Student: The target is a LamB/YcsF family protein from Pleosporales: MSPEELTAMTRYQVGALKAFLDAEGMPLHHVKPHGVLYGMMYRDKEVCRAVYEGVPKGITVFGLAGTLHEEIAKELGLPFVAELYGDVKYSKDGTLVIDRKKKQFQTLAEEAQAHIKSQVENGSVTAVTGEDVQLPIGDHQVSLCCHSDSPGAIEIVTAARLIIDQFNKKHFSL

The starting minibinder is: DDDDDEVNFFILKKGEKLPDLVAGVTLDFEDDDDDDDLRLDRATLTIQSKEGEIHRLTLEFKVN

Computed backbone of the complex, before any changes:
């Protein structure tokens, strides 16, 4: 798919779904690439730029801080939310271990809780290779993502809710 | 019913409040079994409430 085709498809898909929001009088909050596309975009400027050029002006994109996601969003003037992943492991360069199978935390719910807490409280992870990695979130707004349909998902989502609610209460009382 | 049901939790900065509803579009890639080029052939609208209620609409697109 050419860059122009990728931009056109992005614009078409977002536009089609935005029309449903427009009919209900609801604002579109963000656009987020998913899965393999998400990973391709932080490795390839041409792919990342082509997708983001299809996003309506002024609409927030979600992505990994310190990667091409952030760089290209800034280049194109798109508002940016930095993402954390509660149920996905990281490589030592701060990118995700994208696995099409749902087994990263399936048997280690306690490990997932520590993973979430480290990201929320310290902005850091322990990479799959064992290194501690500081995620360069800076001053961005942050969203932590979990997947609700994986084994152990209830425990992970519950832990994420608790950790984040406590963090938000501690650092902002209104 | 889908394997990729996402839930988002926002970490609040100074002066921020969560909107009652957050509507996002997720762009997805569906790869052919024969390792063809990247294809954007589905997108999902997700509406998430502060209480965690989630509504989704997925559209599939044919690309020629």
């Amino acid at each position: 798919m050419s860059p122009e085709e990728l931009t056109a498809m992005t614009r078409y898909q977002v536009g089609a779904l935005k029309a449903f929001l427009d009919a209900e009088g609801m604002p579109l909050h963000h656009v987020k690439p998913h899965g393999v596309l998400y990973g391709m975009m932080y490795r390839d400027k041409e792919v990342c730029r082509a997708v983001y050029e299809g996003v309506p002006k002024g609409i927030t994109v979600f992505g990994l801080a310190g990667t091409l996601h952030e760089e290209i969003a800034k280049e194109l003037g798109l508002p940016f939310v930095a993402e954390l992943y509660g149920d996905v492991k990281y490589s030592k360069d701060g990118t995700l271990v994208i696995d099409r199978k749902k087994k990263q935390f399936q048997t280690l719910a306690e490990e997932a809780q520590a993973h979430i807490k480290s990201q929320v409280e310290n902005g850091s992870v322990t990479a799959v290779t064992g290194e501690d990695v500081q995620l360069p979130i800076g001053d961005h707004q942050v969203s932590l993502c979990c997947h609700s349909d994986s084994p152990g998902a209830i425990e992970i989502v519950t832990a994420a809710r608790l950790i984040i609610d406590q963090f938000n209460k501690k650092h902002f009382s209104l | 019913d889908d394997d990729d049901d996402e839930v988002n939790f926002f970490i609040l900065k100074k002066g921020e409040k969560l909107p009652d509803l957050v509507a996002g579009v997720t762009l997805d890639f569906e790869d052919d079994d024969d390792d063809d080029d990247l294809r954007l052939d589905r997108a999902t609208l997700t509406i998430q409430s502060k209480e965690g209620e989630i509504h989704r609409l997925t559209l599939e697109f044919k690309v020629n």

Tutor: All structures and binding effects here are computed, not measured.

Student: The first mutant is I11->L + F29->G + D37->E. Binder loop residue I11 nestles among target V120, V142, I164 and F167, F29 meets target V36 and L37, and D37 has no lasting contact. What happens?

Tutor: Predicted affinity increases, making this the reference, the running best that receives subsequent edits. L11 keeps the same partners and backbone hydrogen bond to target V142. G29 gives up most of its contact, but binder L38 gains target L37, and E37 hydrogen-bonds to the target's M1 backbone. These gains may outweigh the missing ring, though no edit is isolated.

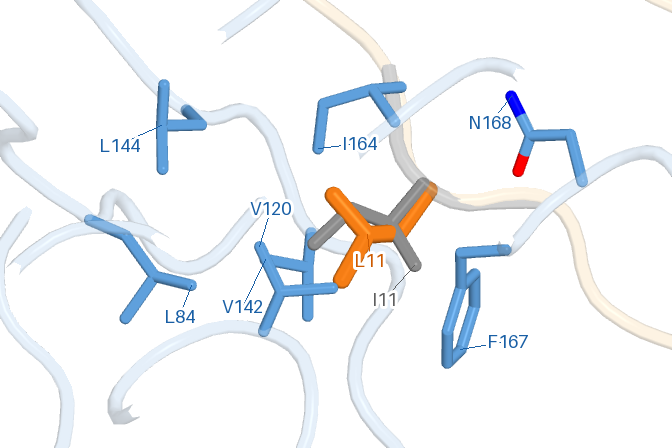
I11->L near target V120, I164 and F167, with the old side chain gray, the new one orange and target residues blue. In every panel, a dashed line is a polar contact in that particular model; the description keeps to bonds found in a majority of the models.

Student: What about D28->L + L45->Y + F61->H? D28 hydrogen-bonds to target H34. Along a target helix, binder L45 touches L17 and L21, while binder F61 covers Y12, Q13 and A16.

Tutor: The calculation strongly disfavors it. L28 loses the hydrogen bond, and H61 retains only target Y12. Y45 adds target F20, but binder L57 loses target L17, suggesting that tyrosine crowds this hydrophobic patch.

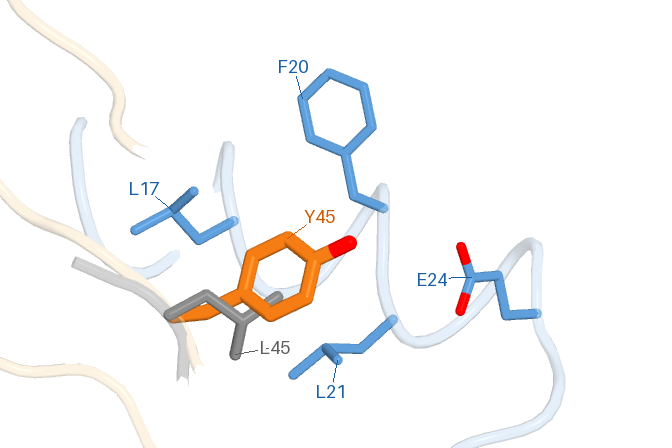
L45->Y beside target L17, F20 and L21.

Student: And L11->M + V25->W + L38->I? L11 occupies its hydrophobic pocket, V25 in strand 2 meets target L17 and L28, and L38 touches target L6, L37 and M40.

Tutor: Predicted affinity decreases sharply. M11 and I38 keep their partners, whereas W25 trades target L28 for Q13, and binder T26, L40 and I47 lose contacts. Tryptophan may be too bulky for the valine's space.

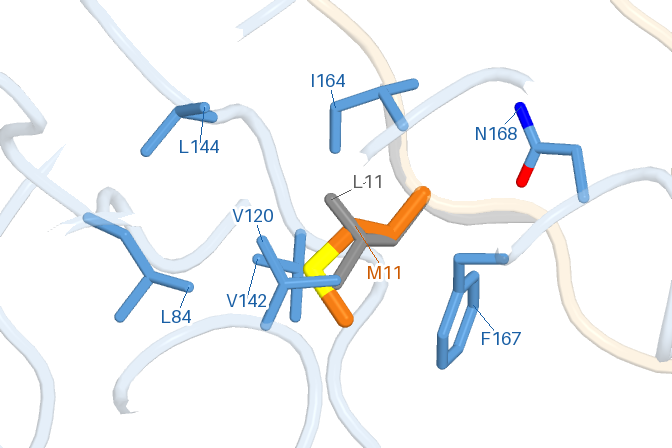
L11->M among target V120, V142, I164 and F167.

Student: In A23->V + D41->N + T44->F, A23 touches target L21 and pairs with the target's H29 backbone. D41 and T44 only graze the target. How does it fare?

Tutor: It is expected to hurt. V23 adds a backbone bond to target H30, but N41 and F44 find no stable partner. Binder D28 loses target H34 and binder L45 loses target L17, so the sheet may sit less snugly.

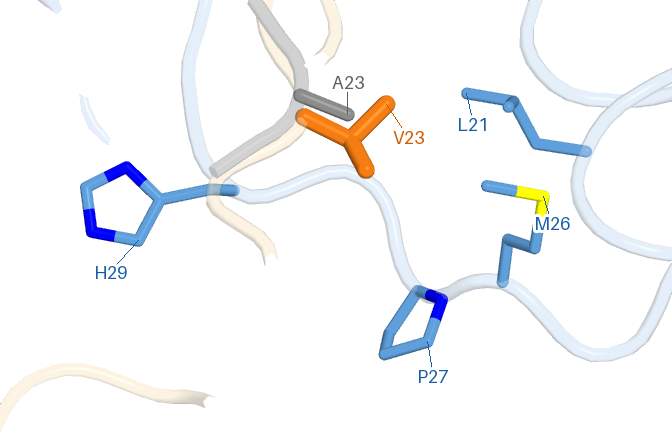
A23->V near target L21, M26 and H29.

Student: What does D5->Q + V7->T + E37->R do? D5 and V7 make backbone bonds to target S148 and C146, and E37 bonds to target M1.

Tutor: Predicted affinity is about unchanged, so the reference stays. Q5 and T7 preserve the backbone pairing, which may explain the tolerance. R37 loses its bond, perhaps offset by a new one from binder E6 to target H147.

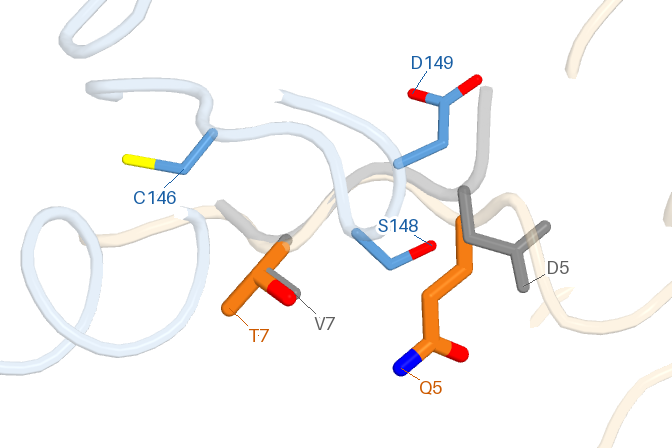
D5->Q + V7->T alongside target C146, S148 and D149.

Student: Take D1->Q + A43->V + R56->L. A43 rests on target Q13, while D1 and R56 just brush target Q104 and S148.

Tutor: This is expected to reduce affinity. V43 adds target L17, Q1 and L56 have no persistent contact, and binder T26 and I47 lose target K32 and L21, respectively. Contacts also appear elsewhere, so the cause is unclear.

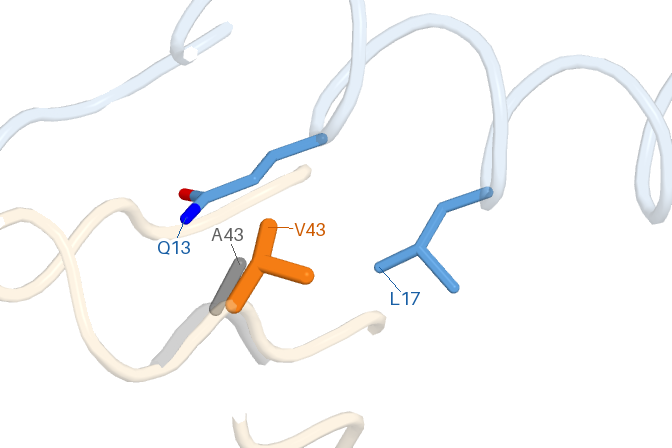
A43->V next to target Q13 and L17.

Student: How about L11->I + A43->L + L57->F? L11 sits in its pocket, A43 against target Q13, and L57 against target L17 and F20.

Tutor: It is heavily disfavored by the calculation. I11 keeps the pocket contacts and L43 reaches target V14, but F57 disengages, and binder L40 loses its backbone bond to target Q13. The larger side chains probably fit poorly against the helix.

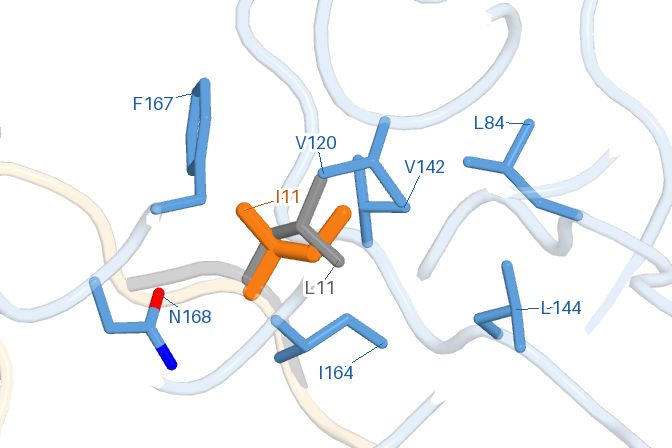
L11->I among target V120, V142, I164 and F167.

Student: Next is V25->Y + E37->L + L38->M. V25 contacts target L17 and L28, E37 target M1, and L38 target L6, L37 and M40.

Tutor: Predicted affinity decreases greatly. The binder cannot be placed reliably, so its new contacts are unknown. Together with the tryptophan mutant, this suggests that binder position 25 lacks room for a large ring, though both mutants carry other edits.

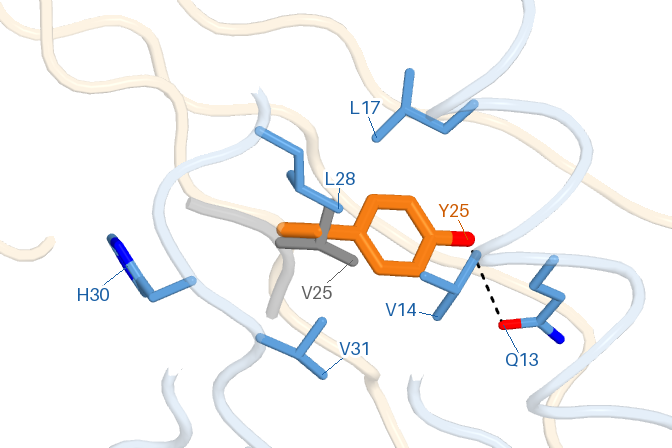
V25->Y near target L17, L28 and V31.

Student: And N8->H + K14->P + V63->N? N8 in strand 1 hydrogen-bonds to target S143, K14 skims target H171 and L174, and V63 skims target M9.

Tutor: The calculation favors it, and all three edits enter the reference. H8 keeps the hydrogen bond while lying against target K32, F62 and C145. P14 stays peripheral, and N63 meets target M1. Histidine plausibly contributes by offering both a polar group and a flat ring.

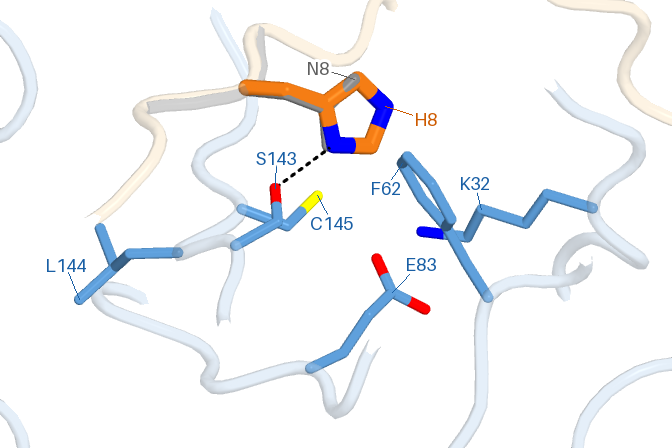
N8->H beside target K32, F62, S143 and C145.

Student: In D5->I + D31->I + L40->M, D5 pairs with target S148 near the negatively charged target D149. D31 touches target M40, and L40 lies against target L6, M9, T10 and L37. What follows?

Tutor: Little change in affinity is expected, and the reference stands. I5 removes a like-charge pairing and I31 adds target V36, while M40 of the binder meets only target M9 and Q13. Gains and losses may cancel.

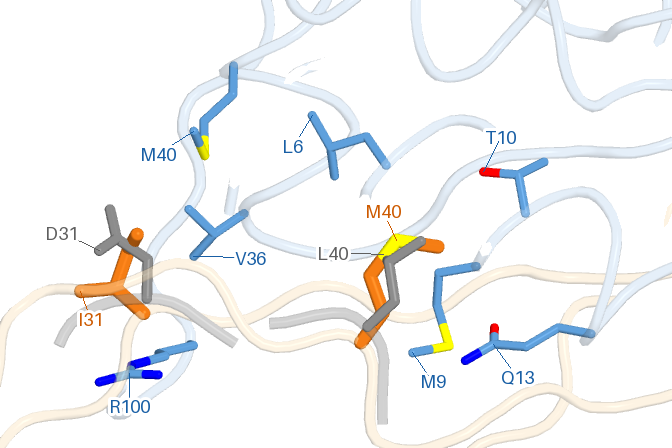
L40->M + D31->I with target M9, Q13, V36 and M40.

Student: What about G15->I + D31->E + R42->V? D31 contacts target M40, while G15 and R42 lightly touch target F172 and Q13.

Tutor: That is expected to hurt considerably. E31 shifts to target V36, and neither new hydrophobic residue gains a firm contact. Binder D28 loses its hydrogen bond to target H34, which may contribute, but the contacts do not fully explain so large an effect.

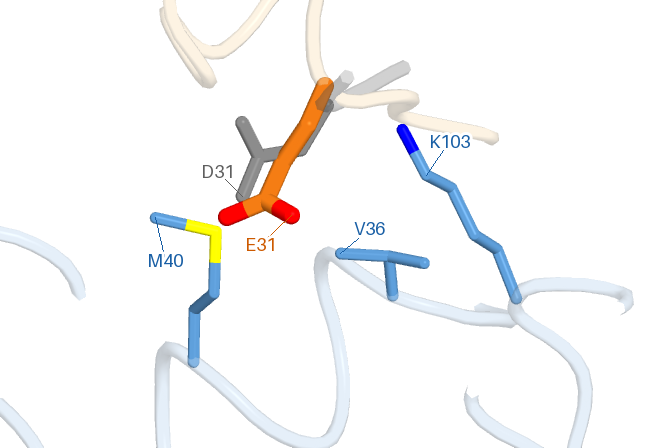
D31->E near target V36, M40 and K103.

Student: Consider D5->I + F10->Y + V22->I + G52->D. D5 lies near target D149, F10 touches target H29, F62 and S143, V22 touches target H29, and G52 has no regular partner.

Tutor: This set is expected to enhance affinity and becomes the reference. D52 forms a salt bridge with target R161, while I5 keeps its pairing with target S148 without the like charge. Y10 and I22 retain their predecessors' contacts. Better charge matching is a plausible reason, although D5->I also appears in a neutral mutant.

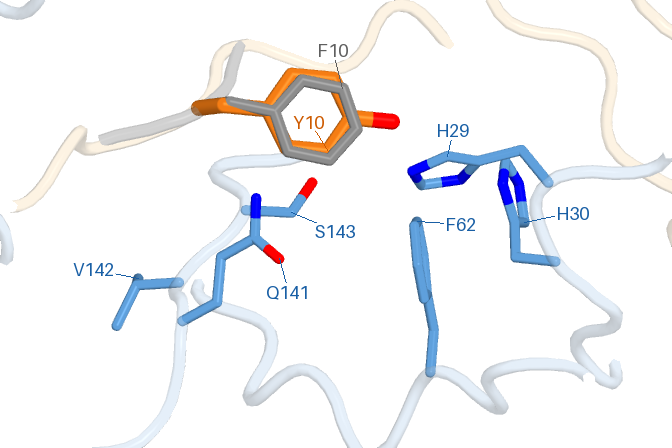
F10->Y beside target H29, F62 and S143.

Student: Then V7->I + Y10->F + L21->K? V7 pairs with target C146, Y10 lies on target H29, F62 and S143, and binder L21 contacts target M26.

Tutor: There is a large decrease in predicted affinity. I7 adds target V157 and F10 keeps the same partners, but K21 hardly reaches target M26, and binder H8 loses its bond to target S143. A charged lysine probably suits the methionine's nonpolar surface poorly.

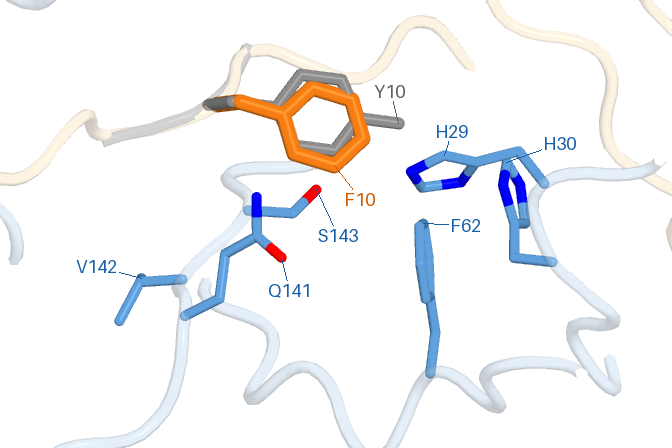
Y10->F with target H29, F62 and S143.

Student: How does H8->D + G29->A + D31->I compare? H8 contacts target F62, S143 and C145, and G29 grazes target V36 and L37. D31 now meets target M40 and K103 and forms a salt bridge with target R100.

Tutor: Predicted affinity holds roughly level, leaving the reference in place. D8 exchanges the histidine's contacts for a salt bridge to target K32, close to acidic target E83. A29 meets target L37, and I31 trades its polar bonds for target V36. These exchanges seem to balance.

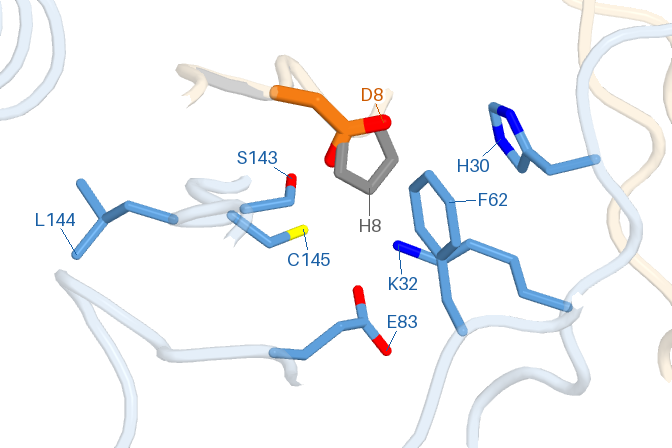
H8->D near target K32, F62, E83 and S143.

Student: And V7->I + H8->D + Y10->F + E16->Q? V7, H8 and Y10 run along the target strand containing S143 and C146, while E16 touches target Q141.

Tutor: The calculation disfavors it. I7 again reaches target V157, D8 sits by target K32 and E83, F10 keeps its contacts, and Q16 hydrogen-bonds to target Q141. Both mutants containing V7->I + Y10->F lose ground, casting suspicion on that pair, but the contacts offer no clear reason.

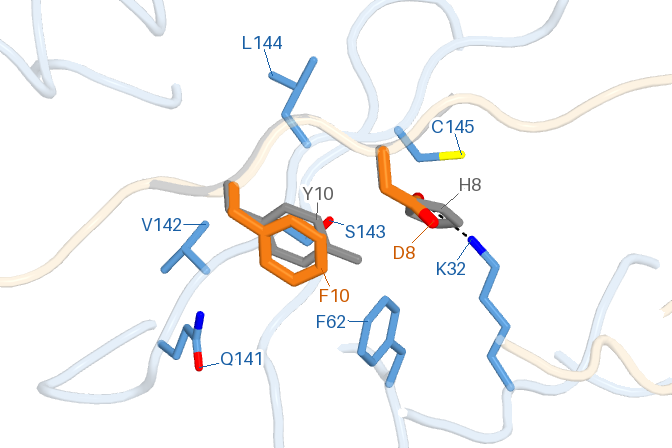
Y10->F + H8->D beside target K32, F62 and S143.

Student: What of L27->Q + R42->Y + L59->K? L27 touches target V31 and pairs with the target backbone at K32 and H34. R42 brushes target Q13, and L59 contacts target L17.

Tutor: It is expected to reduce affinity substantially. No dependable bound arrangement emerges. A reasonable inference is that glutamine and lysine are costly to bury where leucines cover hydrophobic target residues.

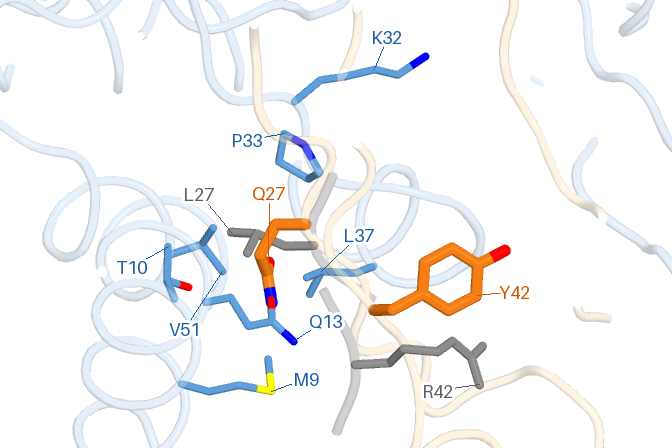
L27->Q + R42->Y near target T10, Q13, K32 and P33.

Student: And E16->W + A23->L + D28->L? E16 touches target Q141, A23 meets target L21 and H29, and D28 hydrogen-bonds to target H34.

Tutor: Predicted affinity decreases steeply. W16 stays on target Q141 and L23 spreads onto target M26 and P27, but binder L21 and I47 both lose target M26, suggesting crowding. L28 again lacks the hydrogen bond to target H34.

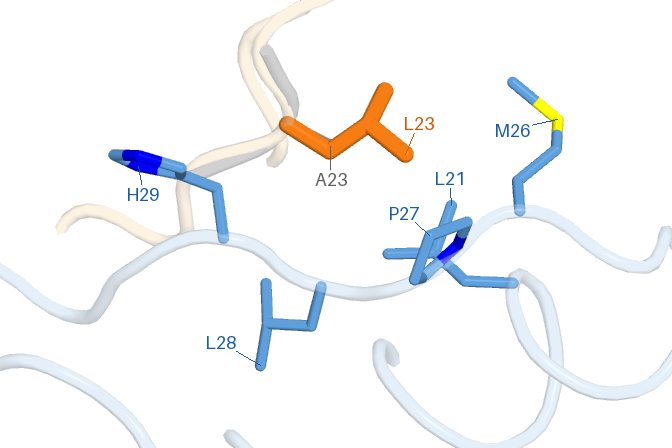
A23->L among target L21, M26, P27 and H29.

Student: Which design is best overall?

Tutor: The reference from the twelfth mutant, which the calculation strongly favors over the start. It carries D5->I + N8->H + F10->Y + I11->L + K14->P + V22->I + F29->G + D37->E + G52->D + V63->N.

Its sequence is: DDDDIEVHFYLLKPGEKLPDLIAGVTLDGEDDDDDDELRLDRATLTIQSKEDEIHRLTLEFKNN

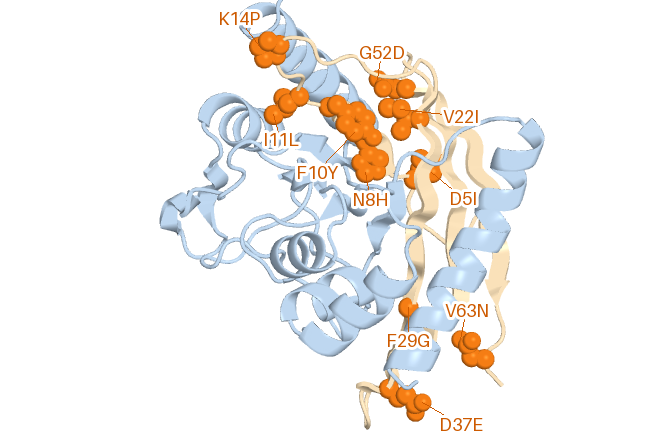
The final complex, with the target pale blue, the binder pale orange and side chains that differ from the start as orange spheres.

Student: So what does this target want from a binder?

Tutor: The predictions favor backbone pairing along two target stretches: binder residues 5 to 11 with target V142 to S148, and binder 23 to 27 with target H29 to H34. Side-chain preferences are inferences, since the edits come in groups.

In the favored design, the unedited F9 and its neighbor L11 cover the hydrophobic surface around target I164, with H8 and Y10 laying rings against target F62. Leucines at binder positions 21, 27, 38, 40, 45, 57 and 59, along with F61, supply further nonpolar contact. Acidic residues suit places with a partner, such as D28 by target H34 and D52 by target R161, while position 5, near target D149, can be uncharged.

The predictions also favor keeping binder positions 23, 25 and 43 small. They argue against adding bulk where the sheet meets the target helix around L17, replacing interface leucines with polar residues, and giving up the hydrogen bond to target H34.